A methionine near the C-terminal end was the most distinctive residue of the site, a greasy side chain in a stretch of helix rich in charges. It belonged to the target, an archaeal DUF1858 domain-containing protein (possibly just one domain of it), and the binder was an antibody Fv. Every structure and outcome here was computed, so the effects on binding, however believable, remain predictions.

Target sequence: MAKKAAKLITKDMLIGDIVVKYPHAVQVLIENGFHCIGCSISPYETLEQGSAMHGWDEKQFEEIIEAMNKIAEAEVKAQKAMEKKRKI

Starting design: VH: EVQLVESGGGLVQPDGSLRLSCAVSGYSEDDFSFDNWIRQTPGKGLEWVASVTSDNLKFYNPSVKGRITISRDGSKNTFYLQMNSLRAEDTAVYYCAKLKLDDDEPPRGVWGQGTLVTVSS VL: DIQLTQSPSSLSASVGDRVTITCRASKSIRGSSIDYLNWYQQKPGRAPKLLIYAADLLESGVPSRFSGSGSGTHFTLTISSLQPEDFATYYCQQNLILPPTFGQGTKVEIK

The two are predicted to dock like this:
């Protein structure tokens, strides 16, 4: 058994992939001034690349990723519950 | 059973301030949730105002332009909407609502009964 | 912002009628596998009550005469046989992106 679950969202993930998989976690990016959701460039950037464009320091960047992961974990639980309900 | 009760509504003059409260009962602190304020204007329908997560992340409708602040106490049992510089268009019934997620079947759409805010000239 | 437009704005119907309400989104509200569209029922003086979530999933305790369908930008709520307690206003709501937005409502009235 894994001793520690892997994070759902990591800094090397493409923003476009995060939007598709965890749309509610992306709201953290919007609230921190990241406005590239839906623009042609943002799907092709990693979170780390986007962080550089917005001038976040390392501590702020880590806090944003942690907040995104908390929302993503809740979203995955909700998605699993919806999928379970649909099997009926 | 999760229940929400709004309070703090009433009559207020333009440019005034008001603080709404939402008392929550039956909530398990193990569950991640969004605490929400939604308002309904006569004839205009429903408009989301603000949300706060159990981890104290805050989200606001751009239409409230920094005049409105959502907050929670440290217990997750009460959350608030501070409204400043009130205008006639802020007249509405204000609902609080809590999204609760769990492993079996997520409860959604739990709303309070609403509190009326009237901004009169 | 994603605008939701409901049709019709109001309707009159009799007990036992089949009622269909539509909701159109200005942009797709489908994520990877879920359409983030909810349906609410609101009676006068009461808060909205969730009926359908994820476009087609029935909330616990809601009668099976209610059903939802659709995907992407076009959604429907159907009441297969209208009952006296179903006279209310119905709202669709998207929860894909901020701000979450609501349709303008559909009032279902007794003939």
């Amino acid at each position: 058994m894994a001793k520690k679950a892997a994070k759902l969202i990591t800094k090397d993930m493409l923003i476009g992939d995060i939007v598709v998989k965890y749309p509610h976690a992306v709201q953290v990016l919007i609230e921190n001034g990241f406005h590239c959701i839906g623009c042609s460039i943002s799907p092709y950037e990693t979170l780390e690349q986007g962080s550089a464009m917005h001038g976040w320091d390392e501590k702020q960047f880590e806090e944003i990723i942690e907040a995104m992961n908390k929302i993503a974990e809740a979203e995955v639980k909700a998605q699993k519950a919806m999928e379970k309900k649909r099997k009926i | 059973e999760v229940q929400l009760v709004e309070s703090g509504g009433g009559l207020v003059q333009p440019d005034g301030s008001l603080r709404l409260s939402c008392a929550v009962s039956g909530y398990s602190e193990d569950d991640f949730s969004f605490d929400n304020w939604i308002r309904q204007t006569p004839g205009k329908g429903l408009e989301w105002v603000a949300s706060v997560t159990s981890d104290n992340l805050k989200f606001y409708n751009p239409s409230v332009k920094g005049r409105i602040t959502i907050s929670r106490d440290g217990s997750k049992n009460t959350f608030y909407l501070q409204m400043n510089s009130l205008r006639a268009e802020d007249t509405a019934v204000y609902y609080c609502a809590k999204l609760k997620l769990d492993d079996d079947e997520p409860p959604r759409g739990v709303w309070g009964q609403g509190t009326l805010v009237t901004v009169s000239s | 912002d994603i605008q939701l437009t409901q049709s019709p704005s109001s309707l009159s119907a009799s007990v036992g009628d089949r009622v269909t309400i539509t909701c159109r989104a200005s942009k797709s509200i489908r994520g990877s596998s879920i359409d983030y569209l909810n349906w609410y029922q609101q009676k006068p003086g009461r808060a909205p009550k969730l009926l359908i979530y994820a476009a087609d999933l029935l909330e616990s305790g809601v009668p099976s005469r209610f059903s939802g369908s659709g995907s992407g930008t076009h959604f429907t709520l159907t009441i297969s046989s209208l009952q006296p307690e179903d006279f209310a206003t119905y709202y669709c709501q998207q929860n894909l992106i901020l701000p979450p937005t609501f349709g303008q409502g559909t009032k279902v009235e007794i003939k």

Numbering runs sequentially along each chain. Binder residues are marked VH or VL, and unmarked residues are the target's.

At the start, VL surrounded that methionine, Met82, formed a salt bridge with Arg86, and reached across to Pro23 and His24. VH covered Ala67, Ile71 and Ala74 with hydrophobic side chains. Each candidate was made from the working design, the best so far, and compared with it.

The first candidate combined VH p.Phe34Tyr with VL p.Gly31Ala, and predicted affinity was higher. In CDR-H1, the tyrosine brushed His24 and Ile71, where the phenylalanine had made no steady contact. In CDR-L1, the alanine kept glycine's light touch on Val20 and added Pro23. CDR-H3 also gained contacts with Lys77, Ala78 and Lys85, so the benefit may have come from a better overall fit. Both edits were kept.

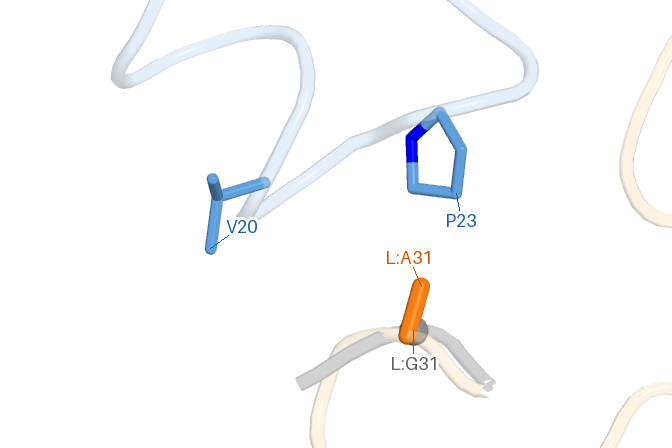
VL p.Gly31Ala beside Val20 and Pro23, with the old side chain gray, the new one orange and target residues blue. Only one of the repeated predictions is pictured each time, with dashes for its possible hydrogen bonds; the discussion ignores those that don't recur across predictions.

With VH p.Lys100Met and VL p.Ile34Phe, predicted affinity rose again. The isoleucine in CDR-L1 had rested against Gln79 and Met82, and the phenylalanine extended that coverage to Glu83 and Arg86. A broad ring suits methionine and the aliphatic stems of long polar side chains. VH residue 100, in CDR-H3, had no steady contact in either form, though an indirect contribution remained possible. The pair entered the working design.

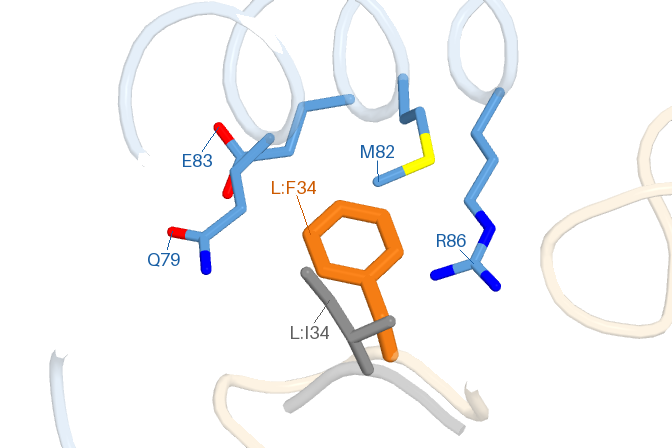
VL p.Ile34Phe with Gln79, Met82, Glu83 and Arg86.

VH p.Leu57Tyr with VL p.Leu57Ile left predicted affinity about the same. The CDR-H2 tyrosine kept Ala67, traded Ile71 for Val28 and hydrogen-bonded to Asn32. The CDR-L2 isoleucine met Met82, Lys85 and Arg86 just as leucine had, while VL Leu58 lost its backbone hydrogen bond to Lys85. Gains and losses may have cancelled, and neither edit was retained.

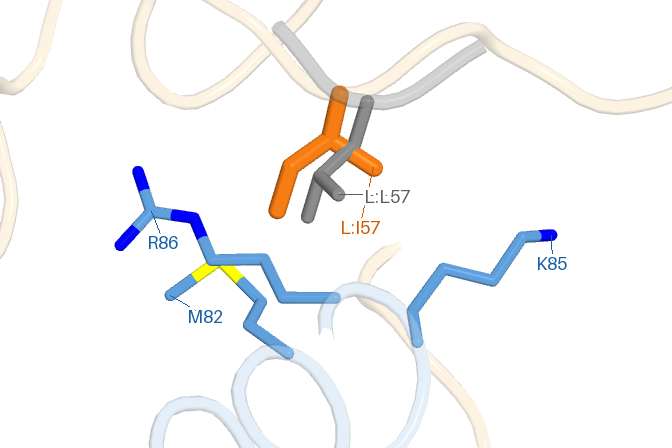
VL p.Leu57Ile with Met82, Lys85 and Arg86.

Next came VL p.Ser32Trp and VL p.Leu57Trp, for which predicted affinity was far lower. The CDR-L1 serine had hydrogen-bonded to the backbone of Val20 and Lys21, and the leucine had lain along Met82, Lys85 and Arg86. The candidate could not be placed reliably on the target. Crowding by either indole was plausible, and both were dropped.

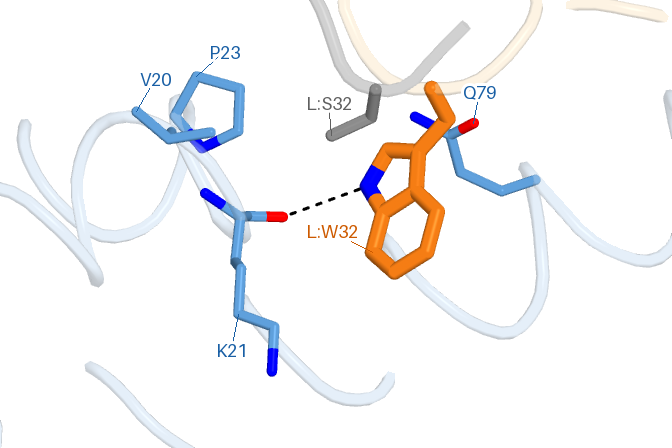
VL p.Ser32Trp near Val20, Lys21, Pro23 and Gln79.

Pairing VH p.Asp55Asn with VL p.Ser32Trp also gave a much lower predicted affinity. The CDR-H2 aspartate had sat against Lys70, but no trustworthy pose emerged to show what replaced that contact. Suspicion fell on the tryptophan shared with the previous candidate, since it put a bulky ring where a small hydroxyl had approached the target's backbone. The working design stood.

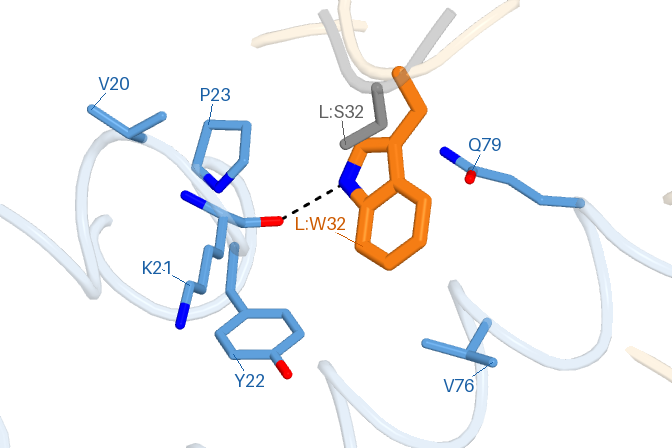
VL p.Ser32Trp amid Val20, Lys21, Tyr22, Pro23, Val76 and Gln79.

VH p.Leu101Ile and VL p.Leu37Phe together raised predicted affinity. In CDR-H3, leucine had reached only Ala74, whereas isoleucine also met Lys77 and Ala78. Alanines leave shallow spaces on a helix, which the β-branched shape may have filled better. VL residue 37, in CDR-L1, had no steady contact before or after, so the contacts could not explain any role it played. VL Tyr36 gained contact with Pro23, although VL Ser32 lost hydrogen bonds to Val20 and Lys21, and VL Ser33 lost its bond to Arg86. Both edits were carried forward.

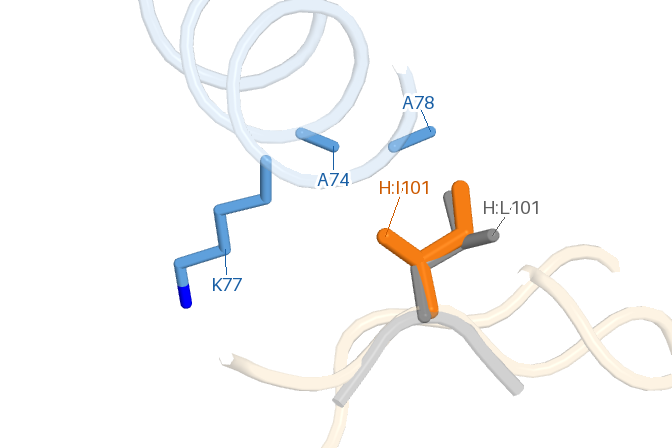
VH p.Leu101Ile with Ala74, Lys77 and Ala78.

For VH p.Phe59Tyr plus VL p.Tyr36Trp, predicted affinity fell sharply. The CDR-H2 tyrosine held Gln27 and Glu31 but let go of hydrophobic Val28 and Ile71. The CDR-L1 tryptophan met His24 and Glu75, giving up Pro23 and the hydrogen bond to Gln79. The salt bridge from VH Asp103 to Lys77 went too. Even closely related rings apparently fitted differently, and the pair was discarded.

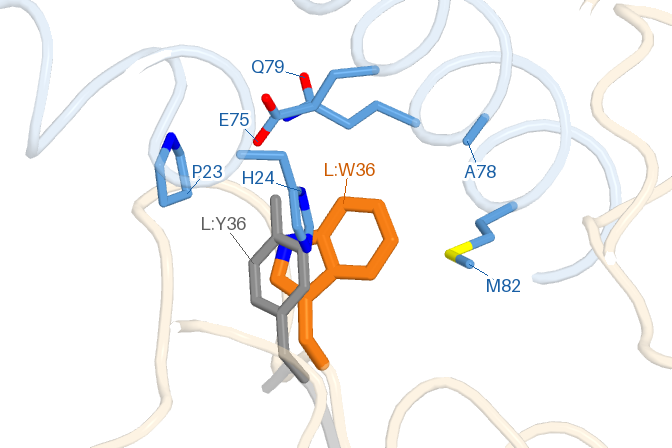
VL p.Tyr36Trp with Pro23, His24, Glu75, Ala78, Gln79 and Met82.

VL p.Leu58Glu with VL p.Leu96Ile made no real difference to predicted affinity. The CDR-L2 glutamate only grazed Lys85, where the leucine had made a backbone hydrogen bond, so an opposite charge nearby did not guarantee a salt bridge. In CDR-L3, isoleucine sat against Pro23 as leucine had. Neither edit was adopted.

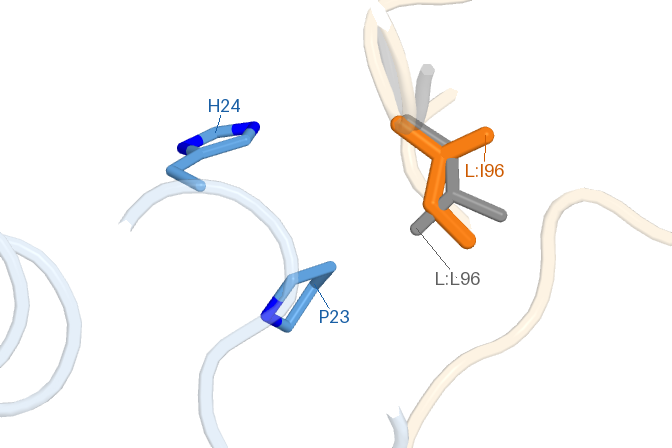
VL p.Leu96Ile beside Pro23 and His24.

The candidate carrying VH p.Pro107Met and VL p.Leu96Tyr had far lower predicted affinity. The CDR-H3 proline had rested on Ala78, while methionine found no steady partner, and removing the rigid ring may have loosened the loop. The tyrosine still met Pro23, so its contacts revealed no penalty. Both were set aside.

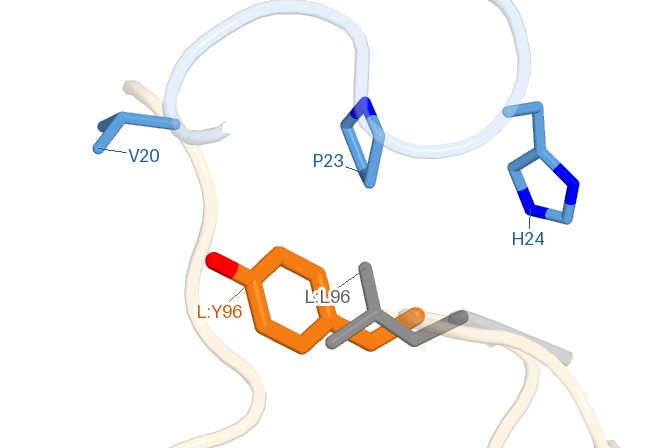
VL p.Leu96Tyr near Val20, Pro23 and His24.

VH p.Pro107Trp with VL p.Leu57Tyr likewise lowered predicted affinity greatly. The tryptophan kept Ala78 and added Met82. The tyrosine kept Met82 and Arg86, hydrogen-bonded to both and reached Lys85. However, Arg86 lost its salt bridge with VL Asp56 and its hydrogen bond to the backbone of VL Ala54. The new contacts may have cost better ones, or the loop may again have missed its proline. The working design was unchanged.

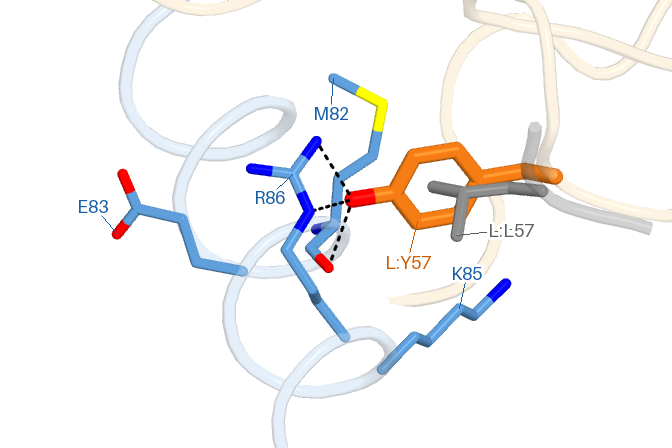
VL p.Leu57Tyr with Met82, Glu83, Lys85 and Arg86.

After VL p.Phe34Leu and VL p.Leu57Gln, predicted affinity was lower. Leucine kept only Gln79 from the ring's footprint, and glutamine left Met82 and merely skimmed Arg86. Both edits withdrew hydrophobic cover from the methionine, a likely reason for the decline, and they were not kept.

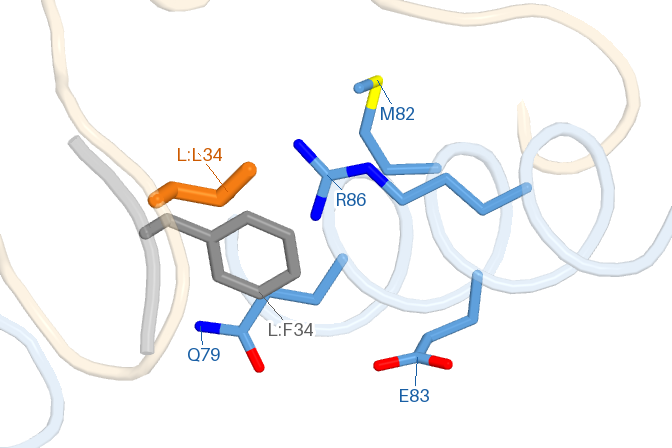
VL p.Phe34Leu with Gln79, Met82, Glu83 and Arg86.

VH p.Asp55Lys combined with VL p.Ala31Leu brought a steep drop in predicted affinity. No dependable pose was found. Lysine would have put a positive charge beside Lys70, and leucine might have overfilled the spot where alanine brushed Val20 and Pro23. Either could have been responsible, and neither went forward.

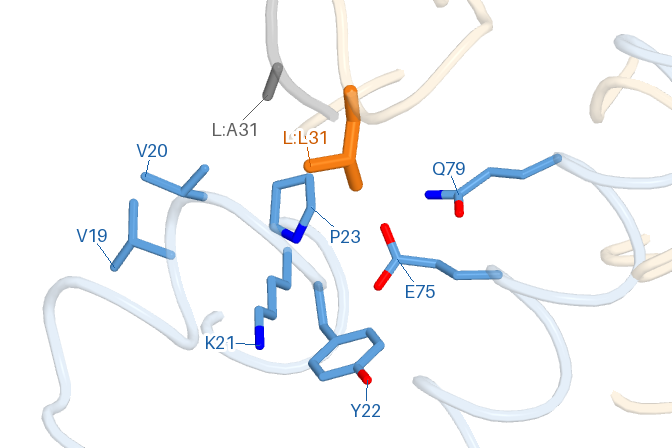
VL p.Ala31Leu, laid onto the earlier design's pose, among Val19, Val20, Lys21, Tyr22, Pro23, Glu75 and Gln79.

With VL p.Leu58Ile and VL p.Leu98Phe, predicted affinity held roughly level. Like the earlier glutamate, isoleucine replaced the backbone bond to Lys85 with a faint touch. The CDR-L3 phenylalanine lay against Gln27 as leucine had, finding no further partner for its larger surface. Both leucines stayed.

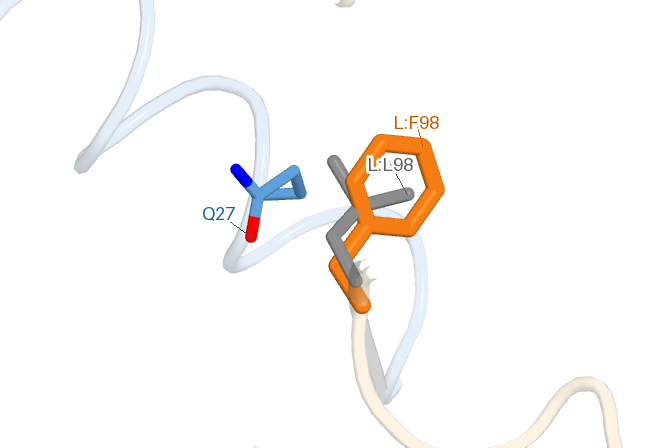
VL p.Leu98Phe beside Gln27.

VH p.Tyr34Phe, a reversion, was joined by VL p.Leu96Glu, and predicted affinity declined. Phenylalanine settled against Ile71 but lost the touch on His24. Glutamate exchanged the Pro23 contact for a backbone hydrogen bond to His24. VL Tyr36 also lost its packing against both Pro23 and His24, suggesting that a charge suited this patch poorly, although the reversion may have contributed. The pair was rejected.

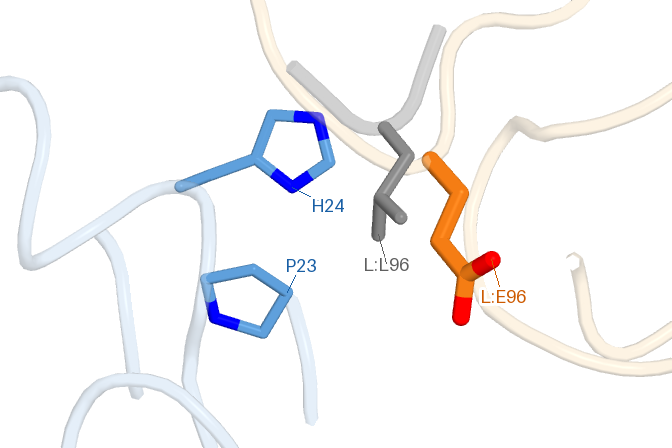
VL p.Leu96Glu beside Pro23 and His24.

VH p.Asp55Asn with VL p.Tyr53Phe left predicted affinity essentially unchanged. Asparagine stayed against Lys70, and the framework phenylalanine kept Met82 while adding Lys85. Neither the charge nor the hydroxyl seemed essential, which strengthened the case against VL Trp32 in the earlier pairing with this asparagine. The edits were not taken up.

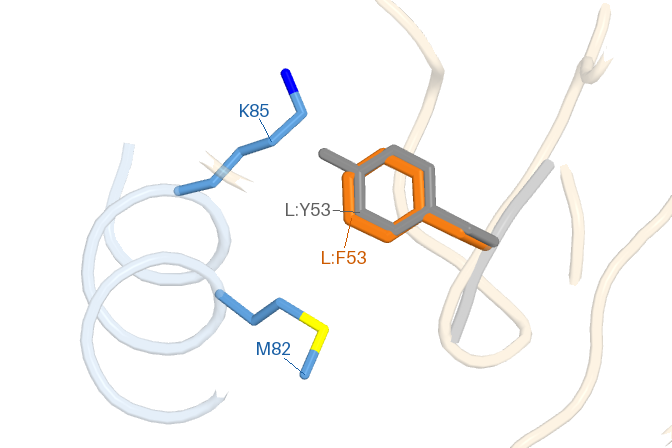
VL p.Tyr53Phe with Met82 and Lys85.

Predicted affinity for VH p.Asp55Trp plus VL p.Leu57Tyr was far lower. The tryptophan spread from Lys70 onto Ile71, which VH Phe32 lost, and the pose shifted. The tyrosine met Lys85 and hydrogen-bonded to Arg86 but left Met82. As before with this tyrosine, VL Ala54 lost its bond to Arg86. The large rings seemed to displace existing contacts, and both were dropped.

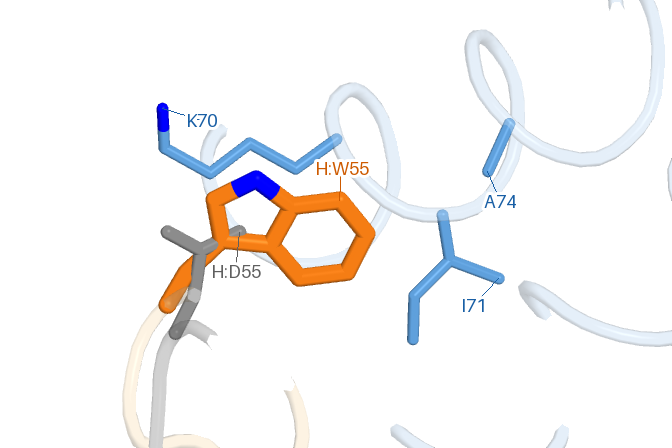
VH p.Asp55Trp with Lys70, Ile71 and Ala74.

VL p.Tyr36Ile and VL p.Leu57Asn gave a lower predicted affinity. Isoleucine met Met82 in place of Pro23, His24 and Gln79, while asparagine abandoned Met82 and Arg86 for a slight touch on Lys85. The pose moved, and VH Asp103 lost its salt bridge with Lys77. Both original side chains probably helped hold the binder in register, and they were retained.

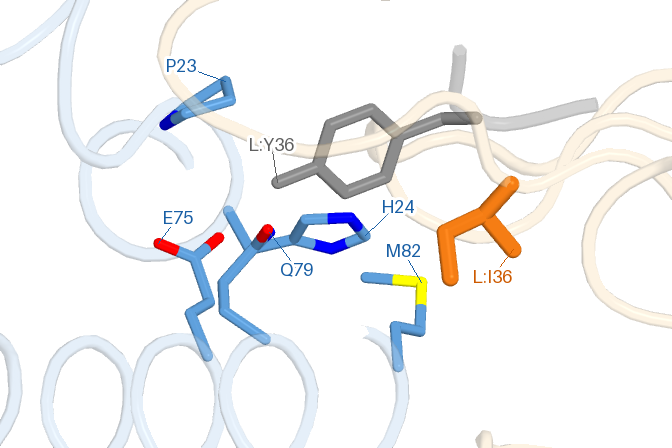
VL p.Tyr36Ile with Pro23, His24, Glu75, Gln79 and Met82.

The best design overall was therefore the sixth candidate, carrying VH p.Phe34Tyr, p.Lys100Met and p.Leu101Ile with VL p.Gly31Ala, p.Ile34Phe and p.Leu37Phe. Its predicted affinity was far higher than that of the starting design, and its modelled interface was moderately confident.

Final design: VH: EVQLVESGGGLVQPDGSLRLSCAVSGYSEDDFSYDNWIRQTPGKGLEWVASVTSDNLKFYNPSVKGRITISRDGSKNTFYLQMNSLRAEDTAVYYCAKLMIDDDEPPRGVWGQGTLVTVSS VL: DIQLTQSPSSLSASVGDRVTITCRASKSIRASSFDYFNWYQQKPGRAPKLLIYAADLLESGVPSRFSGSGSGTHFTLTISSLQPEDFATYYCQQNLILPPTFGQGTKVEIK

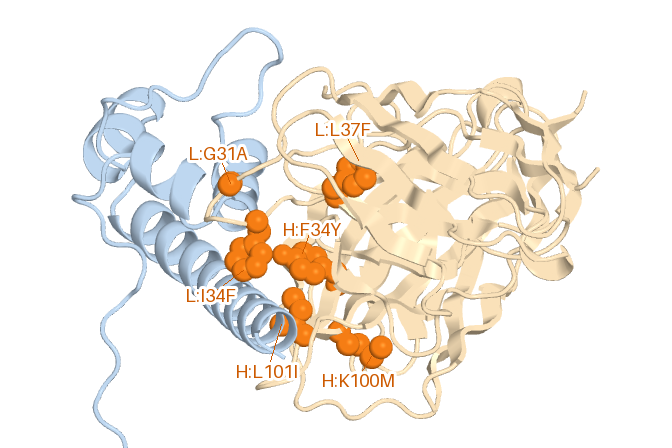
The final complex, with the target pale blue, the binder pale orange and side chains that differ from the start as orange spheres.

Since edits came in pairs, the preferences at single positions remained inferences. The predictions favored hydrophobic cover around Met82, from VL Phe34, a ring at VL 53 and leucine or isoleucine at VL 57, with VL Asp56 paired to Arg86. At Pro23 and His24 they favored VL Tyr36, which also hydrogen-bonded to Gln79, and an aliphatic side chain at VL 96. Ile71 suited VH Phe32 and VH Phe59, while Ala74, Lys77 and Ala78 suited VH Ile101 and VH Pro107, with VH Asp103 supplying a salt bridge to Lys77. Small residues fitted at VL 31 and VL 32, and aspartate or asparagine at VH 55. The predictions argued against bulk at those three positions, a positive charge beside Lys70, large rings or polar amides at VL 57, a charge at VL 96, and replacing VL Tyr36 or VH Pro107.